Reviewing a minibinder against a Corynebacterium MmeI-like protein

A binder at this site had to cover hydrophobic side chains while accommodating the amides, carboxylates and backbone groups around them. The target, an MmeI-like N-terminal domain-containing protein from Corynebacterium, presented a helix bearing leucines, alanines, glutamines and acidic residues, flanked by loops and strand residues of similarly mixed chemistry.

Target sequence: MSNEEYNLDRETIVDNLTVFADARADRAKSFAGGDAKIDDTDVRQFFTGLFQAFGTDPDRVATSFDEAERLSEGSDNPLSVYWPGVIAGVMKKPGSNLEDAIQGALQTLAAQTEMPEYLLVTDYANVALMNLADDSETTKFHVGEFPKHVDELMSLSKKEIDPEDDEDESK

Starting binder, 65 residues: SEKERIERELEFAKRFFEIFQKLLEKHIEALMKGEDVEHNKEFIEQIIKTLEDLAERIEKLEALL

Predicted structure:
């Protein structure tokens, strides 16, 4: 059954996310031995790939990077991506304490007027996903396990409603 | 509307206040057990400042309603 609320159906998202997760898990092996460092390309590839798996509009993806850069000016706890009302993401160095990273990101977000539903913090291989909209529960998983968490992240695929398309207000 | 915007911002500020209160309790508990004393003291100081800023924001927003 098609879901007109979302850019992609759930089955397609799971397939995309499986490909993404496998590729990221493979890349993560390069960082585990200390042989490589996470660079800006790795950060952008991670979050762009995640958004693309959900069919997120490319303009929204680009805006999410730009908004995070804006919010990170003057902050001790920079964000990697920020989509108001939906998600904030932070990439840290391999082996970083993700609980500390969560607390730092929350301090940056607390200065904002709109809370994302989720905060995603990662050191590439390990992911901590915090639900800010409900109970503030934190789920921890390996990047290769992303498909198991598709339901938490379905808002990345939600179609944005354009007020100009509101047909019930027209004469 | 302006009132709806203020109400949303107030809801978010109160939600963050609750989140940071729970974080504070966690760090105080760890400090009392003697775990990572300097680390927990640093986070406690940061959290207290954040709570003060949030409390001030909540007070200002409530005054607008």
């Amino acid at each position: 059954m098609s879901n007109e609320e979302y850019n992609l159906d759930r089955e397609t998202i799971v397939d995309n996310l499986t490909v993404f997760a496998d590729a990221r898990a493979d890349r993560a092996k390069s960082f585990a031995g200390g042989d490589a460092k996470i660079d800006d390309t790795d950060v952008r590839q991670f979050f762009t790939g995640l958004f693309q798996a959900f069919g997120t509009d490319p303009d929204r993806v680009a805006t999410s990077f730009d908004e995070a850069e804006r919010l990170s000016e003057g902050s001790d706890n920079p964000l990697s991506v920020y989509w108001p009302g939906v998600i904030a993401g932070v990439m840290k160095k391999p082996g970083s304490n993700l609980e500390d990273a969560i607390q730092g990101a929350l301090q940056t977000l607390a200065a904002q007027t709109e809370m994302p539903e989720y905060l995603l913090v990662t050191d590439y291989a390990n992911v901590a996903l915090m639900n800010l909209a409900d109970d503030s529960e934190t789920t921890k998983f390996h990047v290769g396990e992303f498909p198991k968490h598709v339901d938490e992240l379905m808002s990345l695929s939600k179609k944005e409603i354009d007020p100009e398309d509101d047909e019930d207000e027209s004469k | 509307s302006e009132k709806e915007r203020i109400e949303r911002e107030l809801e978010f500020a109160k939600r963050f206040f609750e989140i940071f209160q729970k974080l504070l309790e966690k760090h105080i508990e760890a400090l009392m057990k003697g775990e990572d004393v300097e680390h927990n003291k640093e986070f406690i100081e940061q959290i207290i400042k954040t709570l003060e800023d949030l409390a001030e924001r909540i007070e200002k927003l409530e005054a607008l309603l």

In the starting design, the binder's first helix laid E9, F12 and R15 along the target's T113 to M115 loop, F16 and F20 against the target helix, and H27 beside target Q103. The second helix met target residues from D100 to Q112 through H39, F43, Q46 and R57. All structures and outcomes here came from a structural model and are plausible predictions, unchecked by experiment. Each variant made one swap in the reference, the best design up to that point.

The first swap, F20M, replaced a phenylalanine on the binder's first helix that rested against target L106, Q107 and A110. The variant underperformed the starting design in silico by a wide margin. The model could not place it reliably on the target. Methionine is hydrophobic but flexible, and probably could not stand in for a broad, rigid ring.

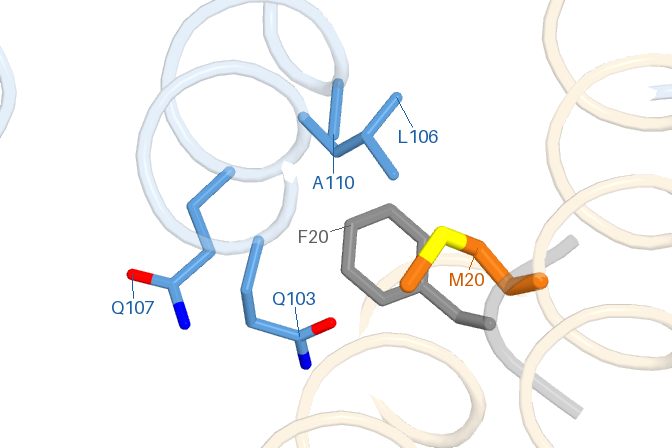
Binder swap F20M beside target Q103, L106, Q107 and A110, with the old side chain gray, the new one orange and target residues blue. Throughout, dashed lines are the polar contacts of just the one model drawn; the discussion ignores those that don't recur across predictions.

One helical turn away, F16G removed the binder side chain that lay against target L109, A110 and M115. This variant heavily underperformed in silico, and no dependable complex emerged. Glycine would leave that hydrophobic patch uncovered and also tends to loosen helices, so either effect could have contributed.

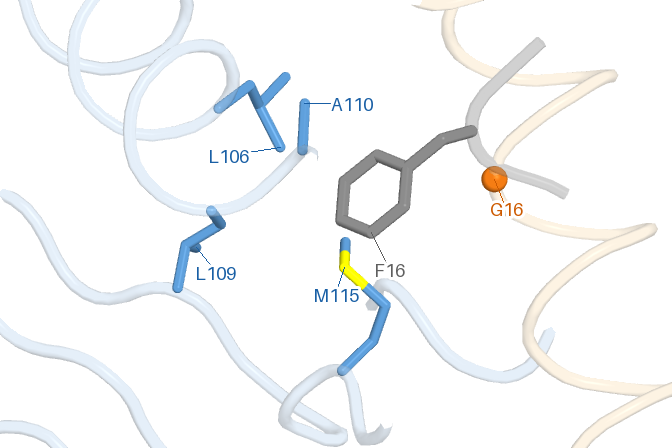
Binder swap F16G with target L106, L109, A110 and M115.

On the binder's second helix, T50I changed a threonine that only grazed target Q107 and A110. It underperformed the reference in silico. The isoleucine did settle against Q107, but a larger, wholly nonpolar side chain may have been a poorer neighbor for that amide than threonine with its hydroxyl.

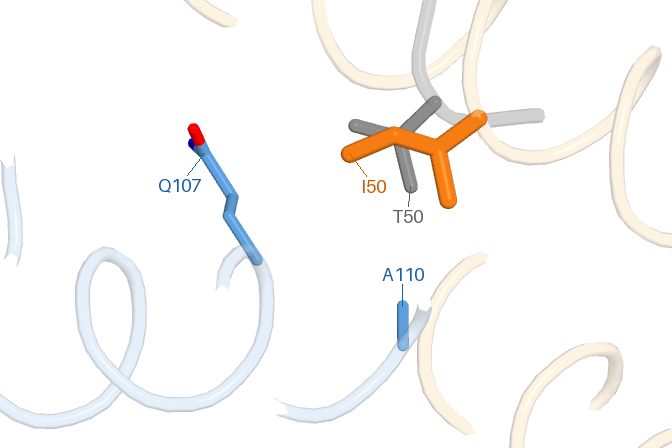
Binder swap T50I beside target Q107 and A110.

F43Q put an amide in place of a second-helix ring that leaned on target D100 and Q103. In silico, the variant ran about level with the reference and was not carried forward. Q43 hydrogen-bonded to target Q103, while binder Q46 lost its bond to target Q107. This polar stretch apparently had no particular need for an aromatic partner.

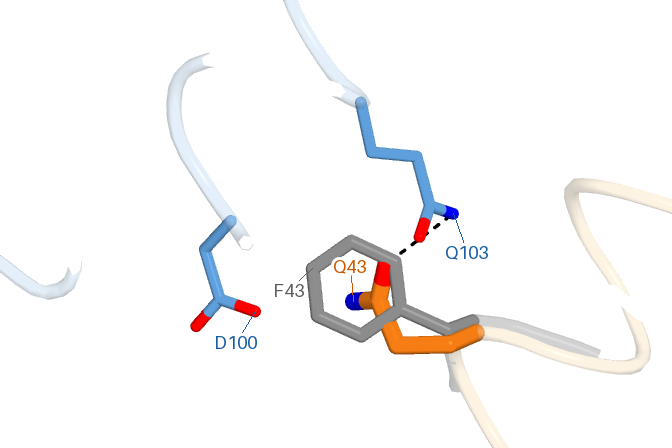
Binder swap F43Q with target D100 and Q103.

F20Y added a hydroxyl to the binder ring facing target L106, Q107 and A110. The result greatly underperformed in silico. With no trustworthy placement, the cause could only be inferred: the ring's tip may have had neither room for a hydroxyl nor a partner for it.

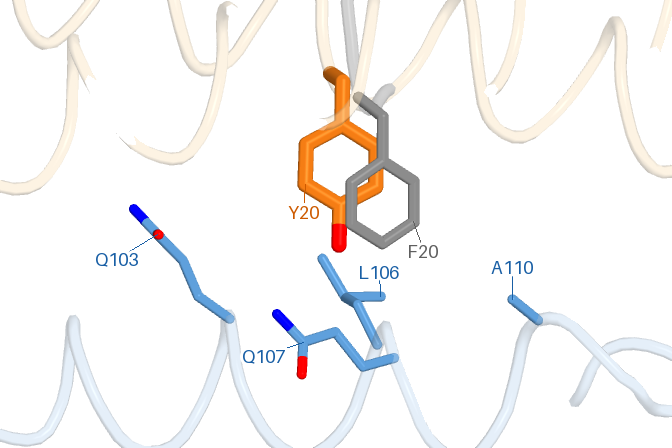
Binder swap F20Y among target Q103, L106, Q107 and A110.

With F20K, that same ring over target L106, Q107 and A110 gave way to a flexible, positively charged chain. In silico it underperformed severely, and its position on the target was uncertain. Lysine presumably gave up the ring's packing and brought a charge into a spot with little to offset it.

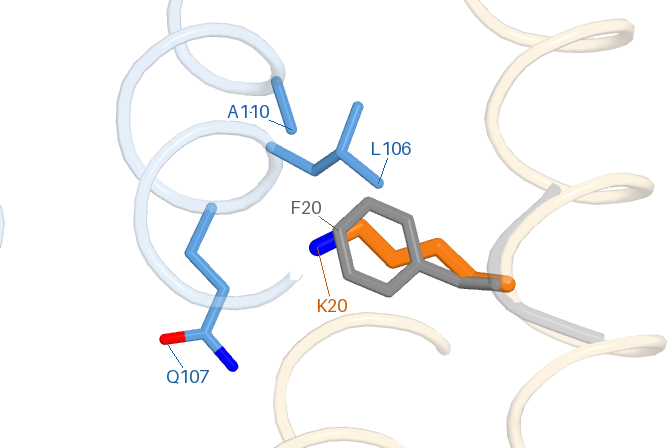
Binder swap F20K, laid onto the earlier design's pose, with target L106, Q107 and A110.

L54S shortened a leucine on the binder's second helix that made only glancing contact with target A110. The variant underperformed the reference by a large margin in silico and yielded no convincing complex. So slight a contact did not explain the loss. The leucine may instead have helped hold the binder's helices together.

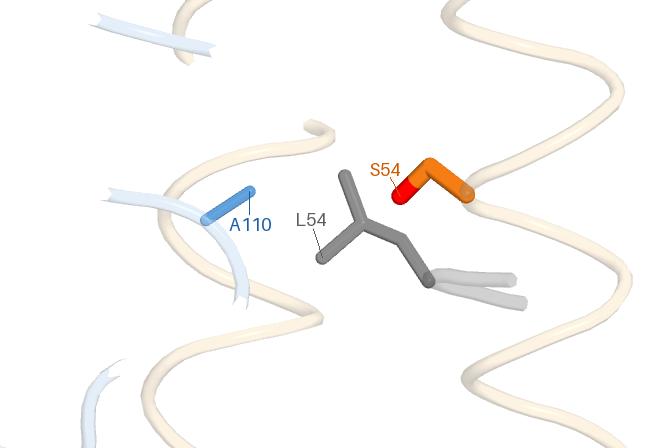
Binder swap L54S near target A110.

F20L offered target L106, Q107 and A110 a branched aliphatic side chain in place of the ring they had contacted. It sharply underperformed in silico, with no reliable bound arrangement. Leucine is hydrophobic and well suited to helices, which suggested that phenylalanine's size and flat shape mattered beyond those properties.

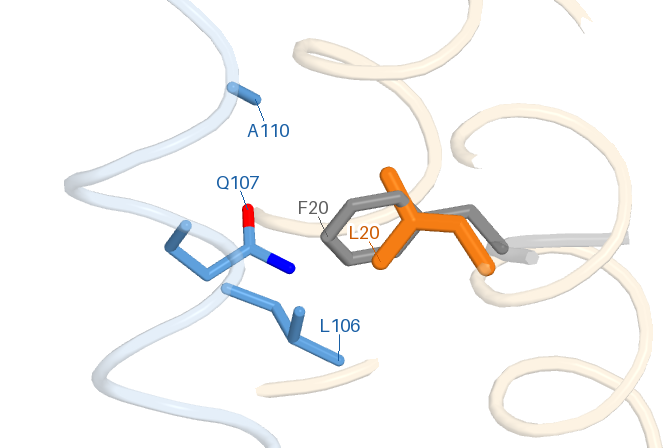
Binder swap F20L facing target L106, Q107 and A110.

L23R introduced a charge on the binder's first helix, where leucine had brushed target Q103 and L106. This swap underperformed in silico. The arginine formed a salt bridge with target E99, hydrogen-bonded to Q103 and lay against L106, and binder T50 gained a bond to target Q107. However, binder H27 and Q46 lost their respective bonds to target Q103 and Q107. The new contacts perhaps failed to repay that rearrangement and the cost of confining a long, charged chain.

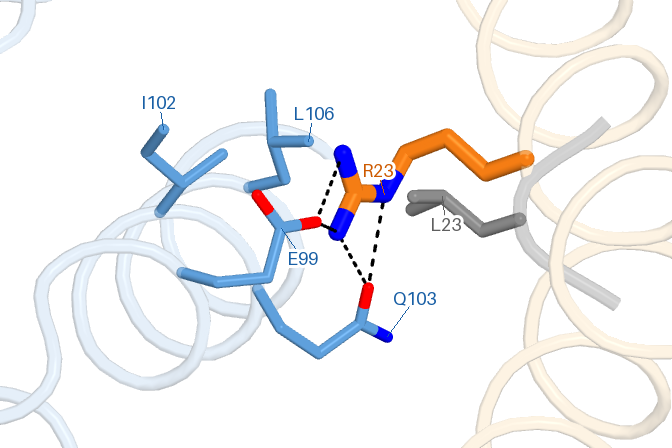
Binder swap L23R with target E99, I102, Q103 and L106.

T50Y placed a large aromatic group where the binder's threonine lightly touched target Q107 and A110. In silico, the variant underperformed drastically and could not be positioned with confidence. Together with the milder loss for isoleucine, this pointed to limited room between the binder's second helix and the target helix.

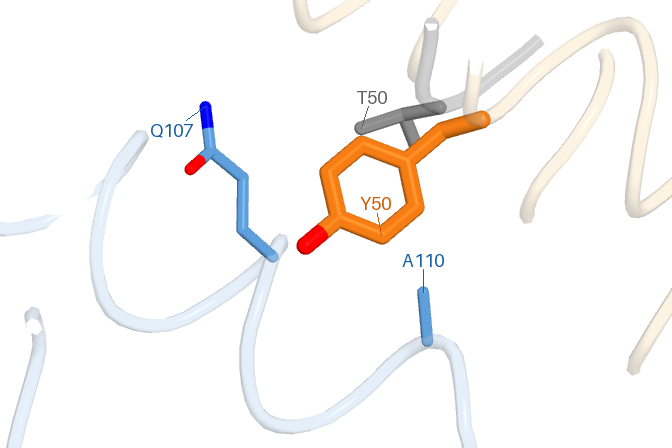
Binder swap T50Y beside target Q107 and A110.

F16N exchanged the binder ring on target L109, A110 and M115 for a short amide. It underperformed the reference steeply in silico, leaving the complex ill defined. Asparagine was probably too small and polar to cover those side chains, and like glycine it is a poor helix former.

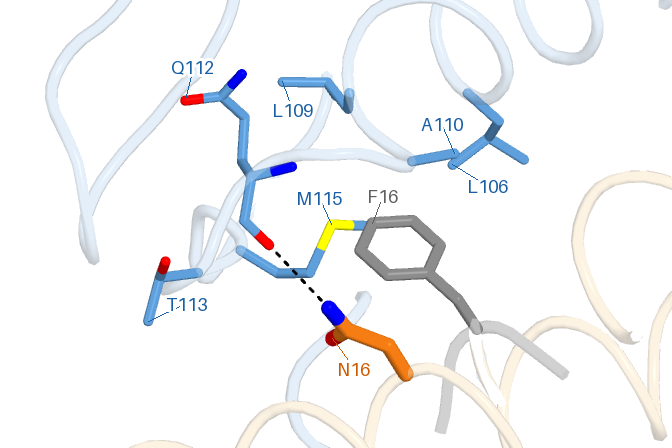
Binder swap F16N with target L106, L109, A110, Q112, T113 and M115.

F16Y added a hydroxyl to the same ring, which sat against target L109, A110 and M115. The variant outperformed the starting design in silico by a wide margin and became the reference. Tyrosine kept those contacts, extended its packing to target E114 and hydrogen-bonded to that residue's backbone. Binder R57 also gained a bond to target T113, while binder Q46 lost its bond to target Q107. The likely advantage was that the ring still covered the hydrophobic patch while its hydroxyl reached an available backbone group in the adjoining loop.

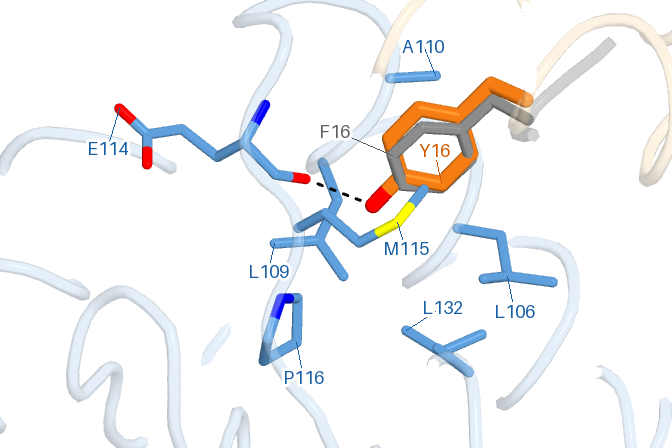
Binder swap F16Y among target L106, L109, A110, E114, M115, P116 and L132.

With Y16 in place, E45N removed a negative charge from a second-helix position that had no persistent contact with the target. The variant roughly matched the reference in silico and was not kept. Asparagine made no lasting contact either, consistent with a position outside the interface.

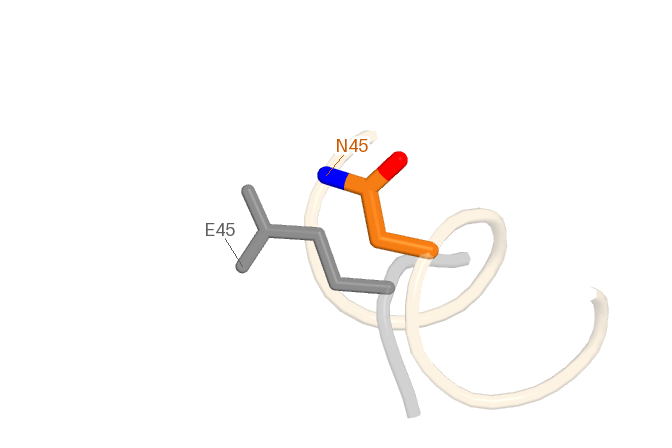
Binder swap E45N, with no target residue close enough to be drawn.

F43K put lysine in place of the binder ring resting on target D100 and Q103. It outperformed the reference in silico and was carried forward alongside Y16. Lysine lay against the same residues, and binder Q46 gained a hydrogen bond to target Q103. Its hydrocarbon stem could preserve packing while its positive charge complemented the acidic D100, although no salt bridge was seen. Charge might explain why neutral glutamine had brought no gain, though that swap was made before Y16 was present.

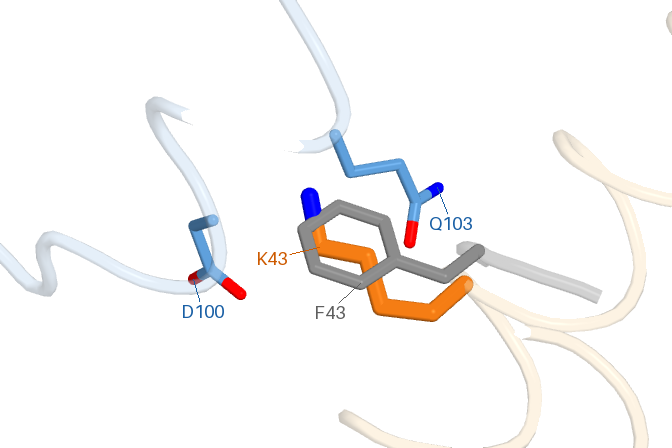
Binder swap F43K with target D100 and Q103.

H39Y enlarged a second-helix residue that hydrogen-bonded to target D100. Against the reference, now carrying Y16 and K43, it underperformed in silico. Tyrosine also bonded to D100 and pressed against it, and binder F20 picked up contact with target A110. Meanwhile binder K43 lost its packing against D100, Q46 its bond to target Q103, and K22 a salt bridge to target D135. The larger ring may have displaced K43 and unsettled the polar contacts nearby.

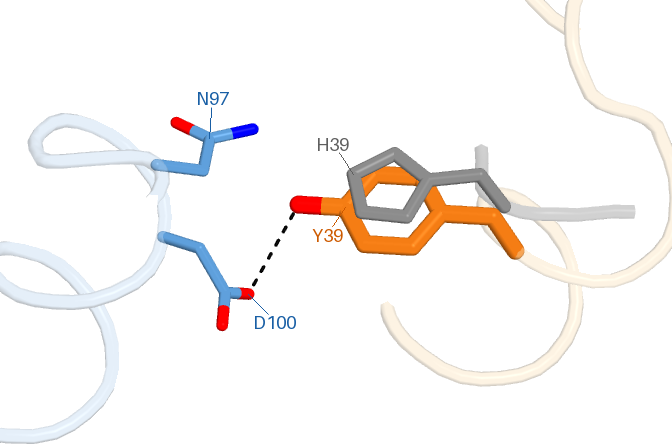
Binder swap H39Y near target N97 and D100.

I19S put a small polar residue on the binder's first helix, where isoleucine skimmed target L106, M130, L132 and S136. The variant strongly underperformed in silico, and the model found no secure placement for it. Although each contact was light, isoleucine probably filled space over this mostly hydrophobic surface that serine left open.

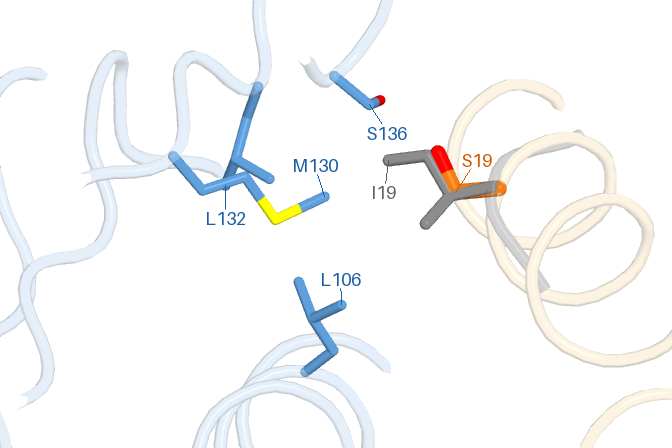
Binder swap I19S, laid onto the earlier design's pose, with target L106, M130, L132 and S136.

K26G removed a first-helix lysine in marginal contact with target E99. Performance in silico was essentially unchanged, so the reference stood. Glycine had no stable target contact, and the variant lost the salt bridge from binder K22 to target D135 and the bond from binder R57 to the backbone of target A111. Those interactions therefore seemed dispensable.

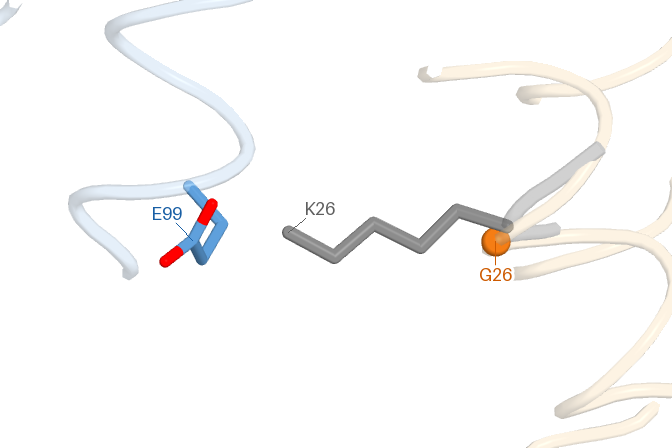
Binder swap K26G near target E99.

F12V trimmed a first-helix ring that spread over target T113, E114 and M115. The variant performed about on par with the reference in silico and was not adopted. Valine still met T113 and M115 but no longer reached E114, suggesting that a smaller hydrophobic group was enough for this part of the loop.

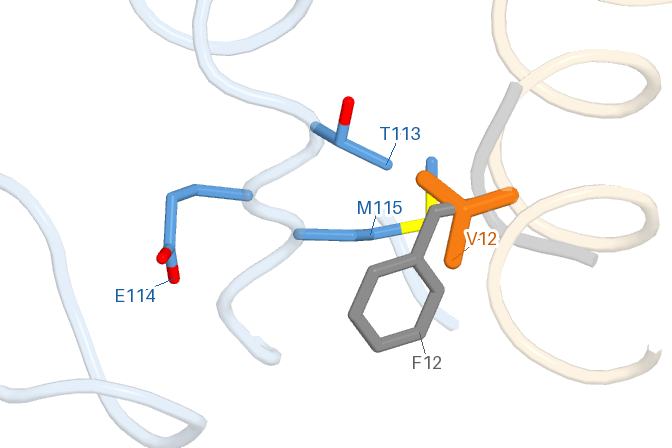
Binder swap F12V with target T113, E114 and M115.

F20H substituted a smaller, polar ring for the phenylalanine, which in this reference contacted target L106 and Q107. In silico it underperformed by a large margin. Histidine retained only L106, which binder I19 now also leaned on. Binder F12 lost its packing against target T113, Y16 its packing against target E114, and Q46 its bond to target Q103. A poorer fit at position 20 seemed to disturb the wider interface, in keeping with a need for phenylalanine's shape and nonpolar surface together.

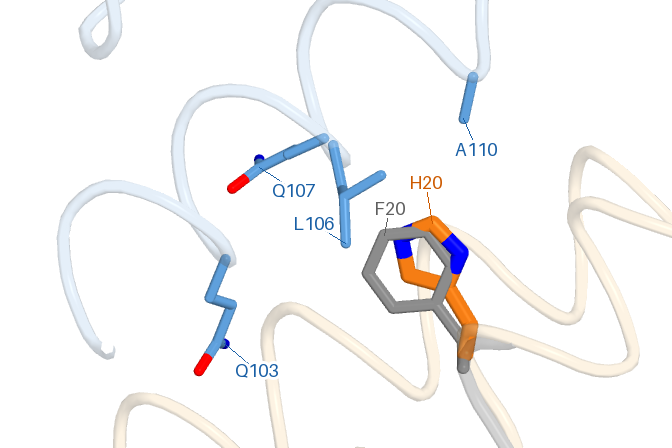
Binder swap F20H among target Q103, L106, Q107 and A110.

The best design overall carried F16Y and F43K. It far outperformed the starting design in silico, and its interface was predicted with confidence.

Final binder: SEKERIERELEFAKRYFEIFQKLLEKHIEALMKGEDVEHNKEKIEQIIKTLEDLAERIEKLEALL

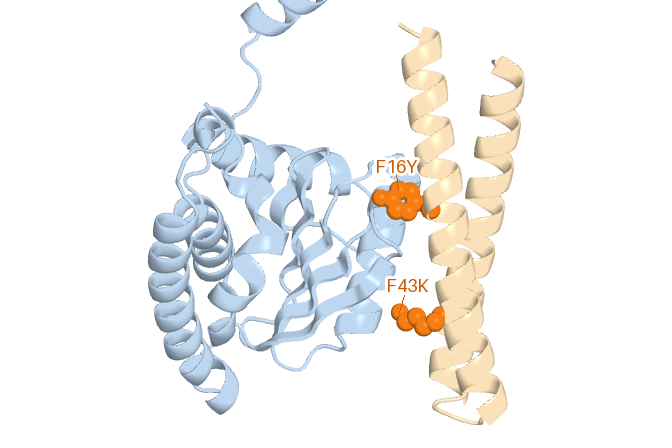
The whole final complex, with the target pale blue, the binder pale orange and the side chains that differ from the start as orange spheres.

The predictions favored an interface centered on two binder rings with different requirements. Position 16 did best as tyrosine, covering target L109, A110 and M115 while bonding to the backbone of E114. Position 20 called for phenylalanine against target L106 and Q107, with methionine, leucine, tyrosine, lysine and histidine all far behind. Around these rings, the model preferred hydrophobic binder residues I19 and L54, despite their light target contacts, and the small T50, which hydrogen-bonded to target Q107 in the final design.

Toward the acidic end of the target helix, the predictions favored lysine at binder position 43 and histidine at 39, both beside target D100, and leucine over arginine at 23. Binder R15 and R57 bonded to the backbone of the target's loops but were never varied, while binder positions 12, 26 and 45 each tolerated the one swap tried. For predicted binding, the changes to avoid were replacing F20, removing the ring at 16, putting small polar residues at 19 or 54, adding bulk at 50, and gaining new contacts at 23 or 39 at the expense of their neighbors' interactions.